Q: An arginine on a strand of the target, Exoribonuclease II from an unclassified Synechococcus, meets both chains of this antibody Fv. Numbering is sequential along each chain.

Target: MREGLTIAREDQRHWQQVWFERHQSHQWPVDFLRWLRPQDRLGLVRLDELAMDVAAECPAGSLPGDALLLRVDQVDSQCDQLRLLALAR

Starting antibody: VH: EVQLVESGGGLVKPGGSLKLSCAASGFTFSSYSMSWVRQTPEKRLELVAHINSDGSYIYYPDTVKGRFTISRDNAKNTLYLQMSSLKSEDTAMYYCTRSIPGYRFVNYWGQGTTLTVSS VL: DIVMTQSHKFMSTSVGDRVSITCKASQDIINLLAWYQQRPGQSPKLLIYSAFFRYTGVPDRFTGSGSGTDFTFTISSVQAEDLAVYYCQQDLTDNLTFGGGTKLEIK

Computed backbone of the complex, before any changes:
């Protein structure tokens, strides 16, 4: 039971931003949950390490329960612009 | 250095037609999804039309569906909006916009071109 | 359609203050929310996307938080140039919808 997360939810959300910004080269195990907008390959994934679900670009053909690797990806070579990208294992 | 320059706005009577153009430069136009977003006189922002990078997927809200046509010419780096059956409610500033890859959040907005529909 | 509600149309503040602007979605939009700034006479400009990523070149006094239906945009120390209208926008559905805007006035 993760009772501590209830008390610190606002701090958790701010910490999530800092966490993703500091871990740009890191990959996280996630589970694919479902498609949100399949035409854009936008899916919902569960990141157990941070106790959160997030939207990310996912591989075509992903099915609920698939294990993927989530990373922060740079999307513009001239800018430090970031996105969440999930890749097949 | 990314530039989006809209043109073709003006004054049109109800029922009329007008075509907007957007000249894009400073990026690989064919790699990006694009949208038209309008700002009404009341300062509300509304999606008008969306087109993906190769033109294979297009979306229109019900308010303009059947009256407006978005298109792109990737060889000329130009986005278009053909508008017909114009109503007074279409009066707005029309922005050409570029989406962040993987999302439809807008990272670049043009300067806008004004459409006024009145008798 | 997803309705995005910014409950305060106007907010008044002073240079150096902390201010927070809220946005509520009519249904769960996960983290698919952006914040835009529109200064007088200018086009909108992206500040925050995916609820909490700061866009390139945006000062760190601008932060975003929230998920699901309740989102907050915070300026930690307001500057005079922050006089603008701030809009939220959801990216879950094909019909991208915007909040009505919150005008920040500097006294």
């Amino acid at each position: 039971m993760r009772e501590g997360l209830t008390i610190a939810r606002e701090d958790q959300r701010h910490w999530q931003q800092v966490w993703f910004e500091r871990h740009q080269s890191h990959q996280w195990p996630v589970d694919f949950l479902r498609w949100l907008r399949p035409q854009d390959r936008l899916g919902l994934v569960r990141l157990d390490e941070l106790a959160m679900d997030v939207a990310a670009e996912c591989p075509a053909g992903s099915l609920p329960g698939d294990a993927l690797l989530l990373r922060v990806d740079q999307v513009d070579s001239q800018c430090d612009q970031l996105r969440l990208l999930a890749l097949a294992r | 250095e990314v530039q989006l320059v809209e043109s073709g706005g003006g004054l049109v009577k109800p029922g009329g037609s007008l075509k907007l153009s957007c000249a894009a430069s400073g990026f690989t136009f064919s790699s990006y999804s694009m949208s038209w977003v309008r700002q009404t006189p009341e300062k509300r922002l509304e999606l008008v039309a969306h087109i993906n990078s190769d033109g294979s997927y297009i979306y229109y809200p019900d308010t303009v569906k059947g009256r407006f046509t978005i298109s792109r010419d990737n060889a000329k780096n130009t986005l278009y909006l053909q508008m017909s059956s114009l109503k007074s409610e279409d009066t707005a500033m029309y922005y050409c916009t570029r989406s962040i890859p993987g999302y439809r959040f807008v990272n670049y907005w043009g300067q806008g071109t004004t459409l006024t529909v009145s008798s | 359609d997803i309705v995005m509600t910014q409950s305060h149309k106007f907010m008044s503040t002073s240079v150096g203050d902390r201010v927070s602007i809220t946005c509520k979605a009519s249904q769960d939009i996960i983290n698919l929310l952006a914040w835009y700034q529109q200064r007088p006479g200018q086009s909108p400009k992206l500040l925050i996307y995916s609820a909490f990523f700061r866009y390139t070149g945006v000062p760190d006094r601008f932060t975003g938080s929230g998920s699901g239906t309740d989102f907050t945009f915070t300026i930690s120390s307001v500057q005079a140039e922050d006089l603008a209208v701030y809009y939220c926008q959801q990216d879950l559905t094909d019909n991208l919808t915007f909040g009505g805007g919150t005008k920040l006035e500097i006294k």

How are its mutants compared?

A: Computation, not measurement, supplies both the structures and the verdict on whether binding rises, falls or holds. Each mutant builds on the running best and is compared with it.

Q: What does heavy-chain G102P do? The glycine only grazes target L42, E57 and R83.

A: It brings a predicted gain and becomes the running best. Proline rests against those residues, and its backbone hydrogen-bonds to target R37. The ring probably fills space while stiffening CDR-H3.

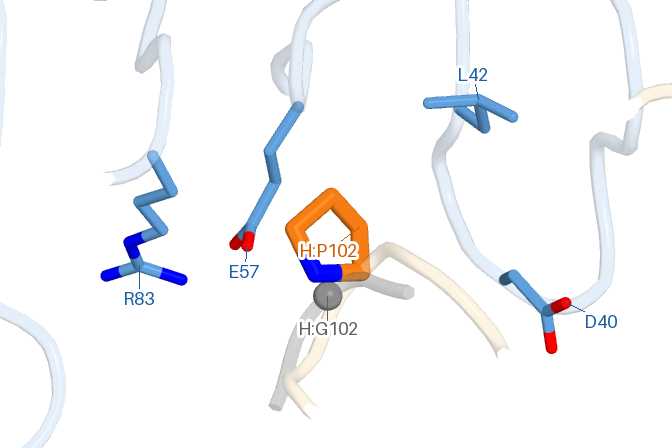
Heavy-chain G102P is shown with target D40, L42, E57 and R83 (old side chain gray, new orange, target blue). Only one of the repeated predictions is pictured each time, with dashes for its possible hydrogen bonds; the text goes by what most predictions agree on, which may be fewer bonds.

Q: And heavy-chain I100P + light-chain F53Y? The isoleucine contacts target V75, the phenylalanine target F20, L82 and L84.

A: The modelled interface improves, and both carry forward. The pose shifts: proline meets target Q81, tyrosine meets target Q17 and L82, and heavy-chain P101 and Y103 gain hydrogen bonds to target R83 and A55, respectively. A stiffer loop may help, but neither mutation is isolated.

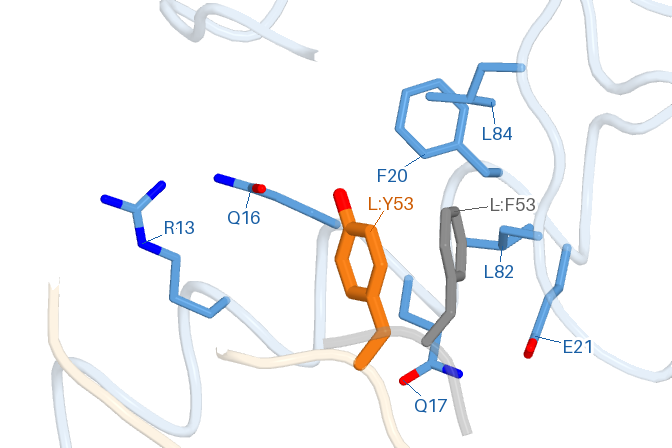
Light-chain F53Y is shown with target Q17, F20, L82 and L84.

Q: Heavy-chain Y57 touches target Q39, and heavy-chain F105 target Q81. What about Y57P+F105D?

A: Predicted binding is essentially unchanged, so the running best stays. Proline still touches target Q39, while aspartate hydrogen-bonds to target Q81, perhaps offsetting the lost aromatic contact.

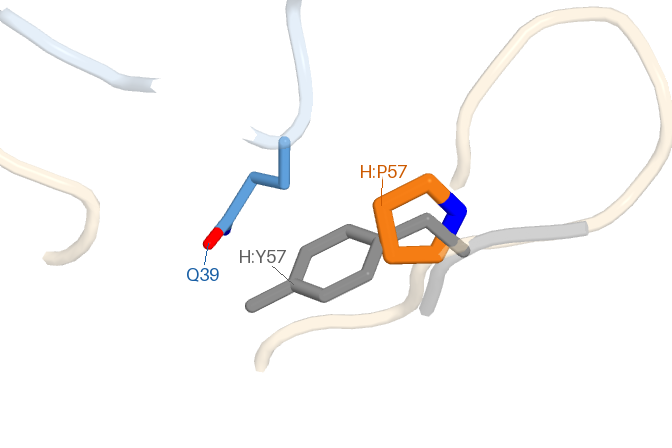
Heavy-chain Y57P appears beside target Q39.

Q: Light-chain D91 hydrogen-bonds through its backbone to target R37. How does D91I fare?

A: The predicted loss is large, and no reliable pose emerges. A branched, oily side chain may suit the arginine's surroundings poorly, since aspartate salt-bridges to it in the starting design.

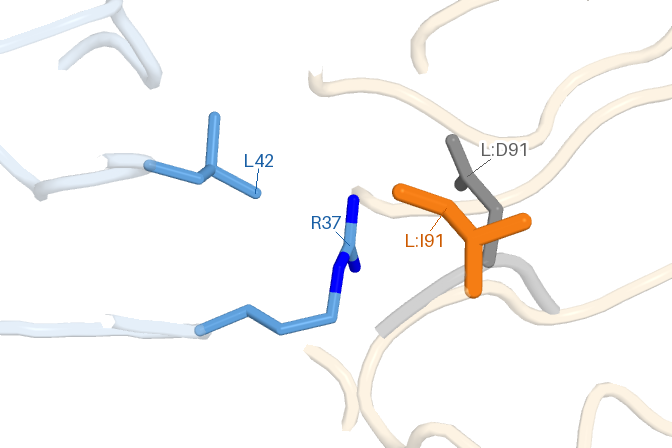
Light-chain D91I is overlaid on the earlier pose, with target R37 and L42.

Q: What about heavy-chain T28I + light-chain I30G? The threonine has no stable contact, and the isoleucine lies against target L36.

A: The modelled interface deteriorates sharply, leaving the placement uncertain. Glycine plausibly gives up hydrophobic contact with target L36, though the heavy-chain mutation may contribute.

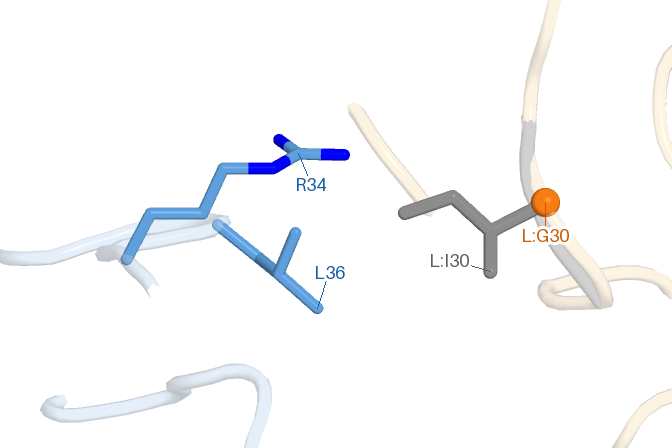
Light-chain I30G is overlaid on the earlier pose, with target R34 and L36.

Q: And heavy-chain T28E+P102D? That threonine is free, while the proline contacts target D40, L42 and E57 and bonds to R37.

A: A large predicted loss follows, without a dependable pose. Aspartate could be repelled by target D40 and E57, although the glutamate's share is unknown.

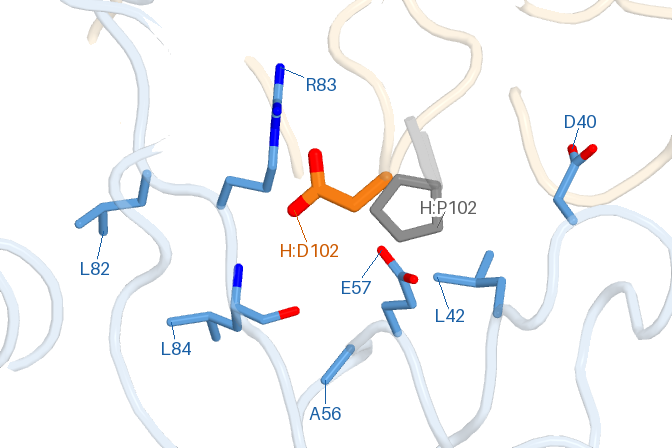
Heavy-chain P102D is overlaid on the earlier pose, with target D40, L42 and E57.

Q: What if those same heavy-chain residues undergo T28N+P102A?

A: The modelled interface deteriorates. The asparagine's backbone bonds to target Q78. Alanine keeps target R37 and E57 but no longer presses against D40 or L42, and its loop neighbours lose contacts with target R83. Proline's shape may support this whole stretch.

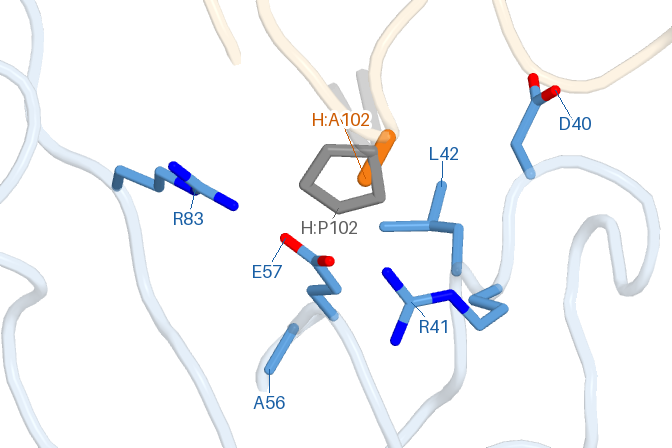
Heavy-chain P102A is shown with target D40, L42, E57 and R83.

Q: Heavy-chain P100I+P102G replaces the prolines touching target Q81 and the patch around target L42. What happens?

A: Predicted binding falls steeply, and the pose is unresolved. With light-chain Y53 still present, this reversion suggests that the prolines matter as a pair or individually, perhaps by holding the loop in shape.

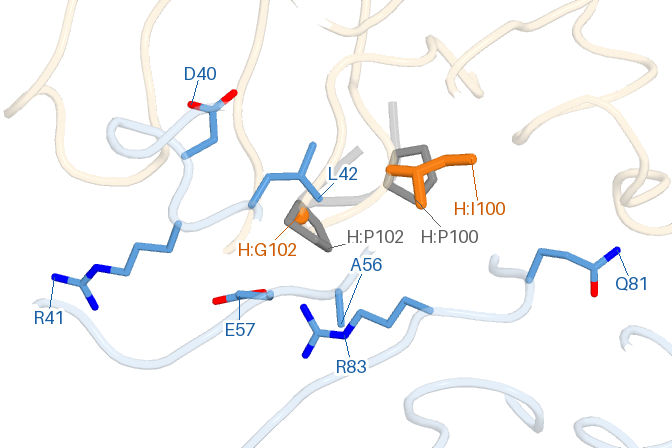
Heavy-chain P100I+P102G is shown with target D40, L42, E57, Q81 and R83.

Q: How about heavy-chain T28Y+N107Q? The threonine lacks a steady partner, and the asparagine hydrogen-bonds to target Q81.

A: It is a large predicted loss. Glutamine keeps that bond and the tyrosine's backbone bonds to target Q78, while light-chain T56 loses its backbone bond to target D80. These contacts do not explain such a drop.

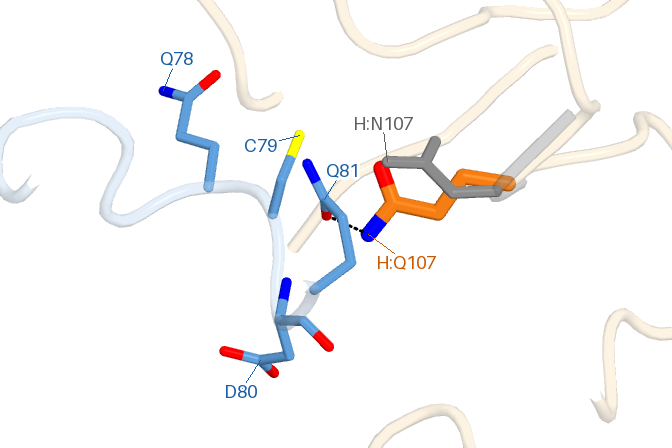
Heavy-chain N107Q appears with target Q78, C79, D80 and Q81.

Q: And heavy-chain R104Y+N107Q? Besides that asparagine, this replaces an arginine that salt-bridges to target D40 and lies against the like-charged target R37.

A: The modelled interface deteriorates. Tyrosine touches both residues and hydrogen-bonds to target D40, while glutamine only brushes target C79 and Q81. Relieving repulsion may not repay the lost salt bridge and bond to target Q81.

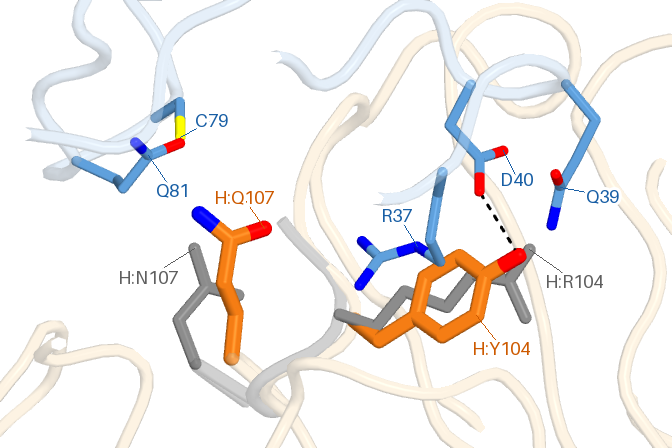
Heavy-chain R104Y+N107Q is shown with target R37, D40, C79 and Q81.

Q: What does heavy-chain N107D do alone, at that same bond to target Q81?

A: The prediction stays about level, and the mutation is not kept. Aspartate bonds to and nestles against target Q81, probably because it matches asparagine's size and also accepts hydrogen bonds.

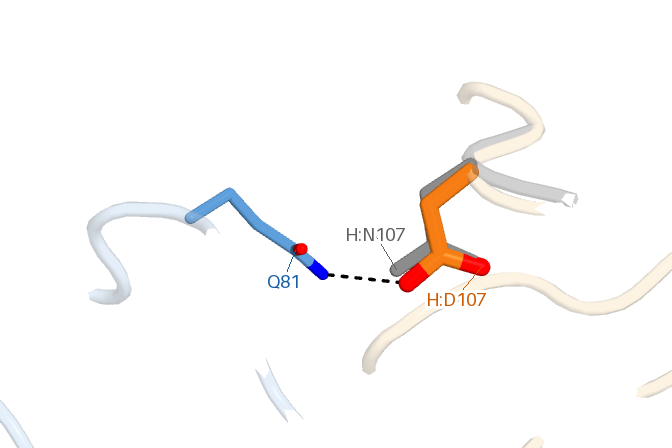
Heavy-chain N107D appears beside target Q81.

Q: And heavy-chain F105Y+N107D, where both old residues contact target Q81?

A: A predicted gain makes this the running best. Both new residues hold target Q81, while heavy-chain T28 gains hydrogen bonding to target D76 and heavy-chain Y32 reaches target V75. Since aspartate alone is neutral, tyrosine seems to make the difference, possibly working with it to reseat CDR-H1.

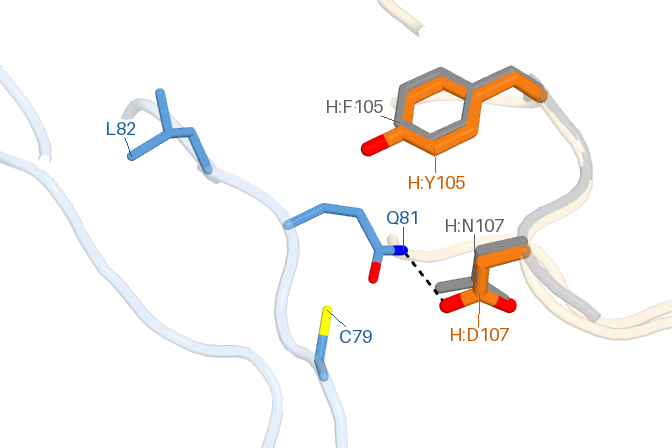
Heavy-chain F105Y+N107D is shown with target C79, Q81 and L82.

Q: What about heavy-chain R104K + light-chain D91S? Both old residues meet target R37, and the arginine pairs with target D40.

A: The result is a predicted loss. Lysine and serine preserve those contacts, but heavy-chain T28 moves from target D76 to Q78. Altered shape or charge may nudge the pose, though the cause is unclear.

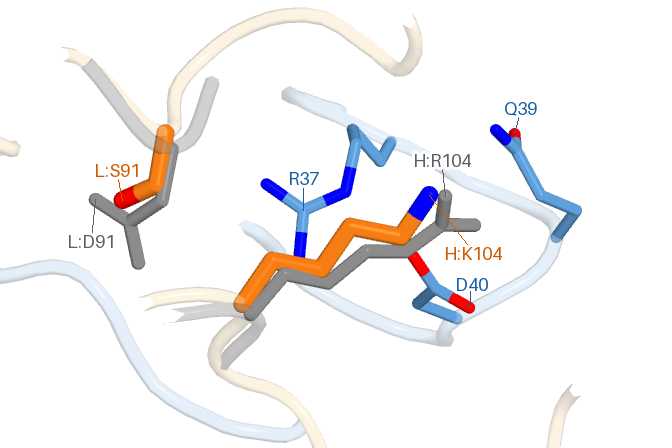
Heavy-chain R104K + light-chain D91S is shown with target R37, Q39 and D40.

Q: Heavy-chain S31 skims target V75, and heavy-chain P102 sits against target D40, L42, E57 and R83. How does S31I+P102Y fare?

A: The modelled interface deteriorates greatly. Isoleucine touches target D76, which heavy-chain T28 releases. Tyrosine retains target E57, R83 and the backbone bond to R37, but loses D40 and L42. Its bulk may fit less well than proline's compact ring.

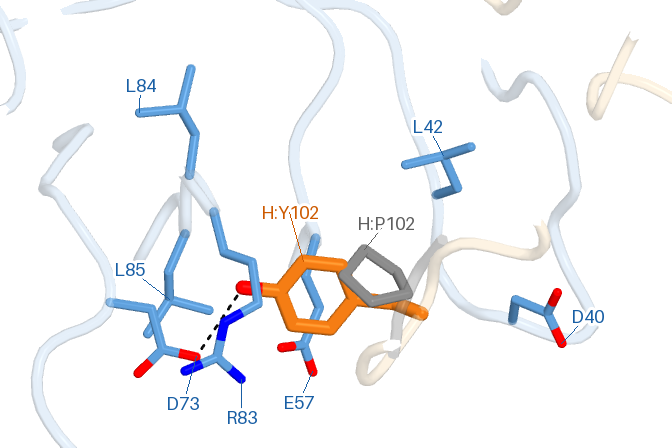
Heavy-chain P102Y is shown with target D40, L42, E57 and R83.

Q: And heavy-chain R104K + light-chain L32D? The arginine contacts target R37 and D40, and the leucine lightly touches target L36, L42 and A55.

A: This gives a large predicted loss and no trustworthy pose. A charge beside that hydrophobic patch is probably costly, though lysine may share the blame.

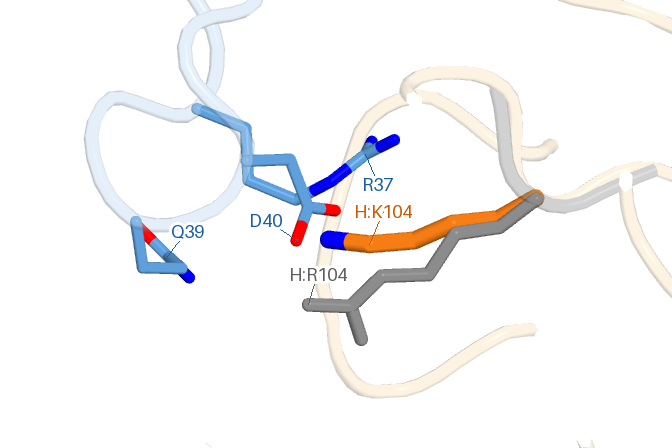
Heavy-chain R104K is overlaid on the earlier pose, with target R37, Q39 and D40.

Q: What of heavy-chain S31T + light-chain Y49L? The serine grazes target V75. The framework tyrosine lies against target Q81 and L82, bonding to the latter's backbone.

A: The modelled interface deteriorates. Neither new residue makes a lasting target contact. Leucine lacks tyrosine's reach and hydroxyl, a likely reason, although the mutations are not tested separately.

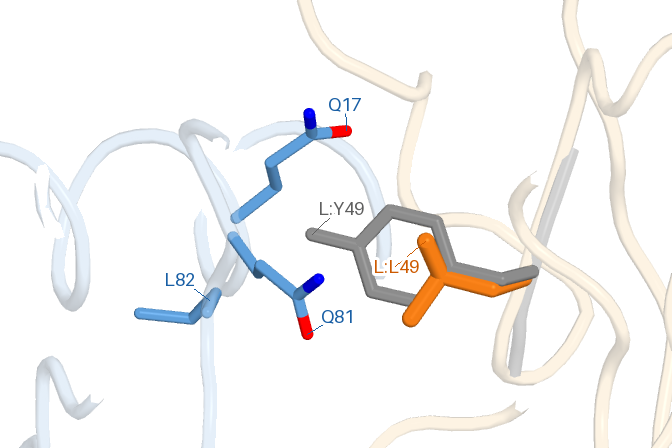
Light-chain Y49L is shown with target Q17, Q81 and L82.

Q: Which design is best overall?

A: It carries heavy-chain I100P+G102P+F105Y+N107D and light-chain F53Y, with a confidently modelled interface and a large predicted gain over the start.

Final antibody: VH: EVQLVESGGGLVKPGGSLKLSCAASGFTFSSYSMSWVRQTPEKRLELVAHINSDGSYIYYPDTVKGRFTISRDNAKNTLYLQMSSLKSEDTAMYYCTRSPPPYRYVDYWGQGTTLTVSS VL: DIVMTQSHKFMSTSVGDRVSITCKASQDIINLLAWYQQRPGQSPKLLIYSAFYRYTGVPDRFTGSGSGTDFTFTISSVQAEDLAVYYCQQDLTDNLTFGGGTKLEIK

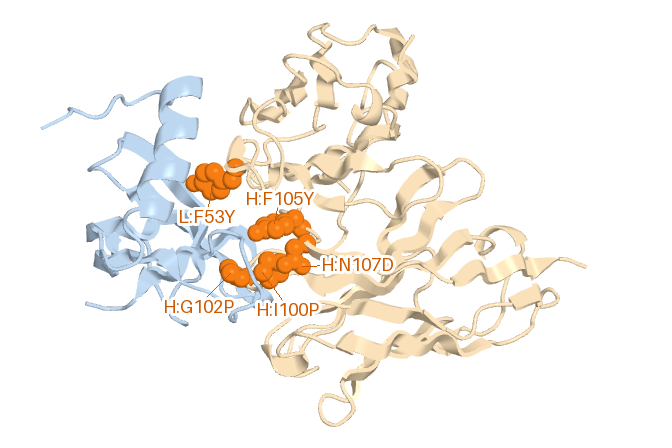
The final complex shows the target in pale blue, the antibody in pale orange and the mutated side chains as orange spheres.

Q: What does this target want from a binder?

A: The predictions favor a proline-rich CDR-H3, most clearly heavy-chain P102 against target D40, L42, E57 and R83. Beside it, heavy-chain Y103 bonds to the target backbone at A55 and L84, and heavy-chain R104 supplies a positive charge for target D40.

Around target Q81 and L82, they favor tyrosines at heavy-chain 105 and light-chain 49, with a short hydrogen-bonding side chain at heavy-chain 107. Heavy-chain T28 offers a small polar partner to target D76, light-chain I30 covers the hydrophobic target L36, and light-chain D91 and L92 present their backbones to target R37.

They argue against isoleucine at light-chain 91. Less certainly, because the mutations come in pairs, they disfavor replacing heavy-chain P102 or R104, lengthening heavy-chain 107, trimming light-chain I30 or Y49, and putting an acid at light-chain 32.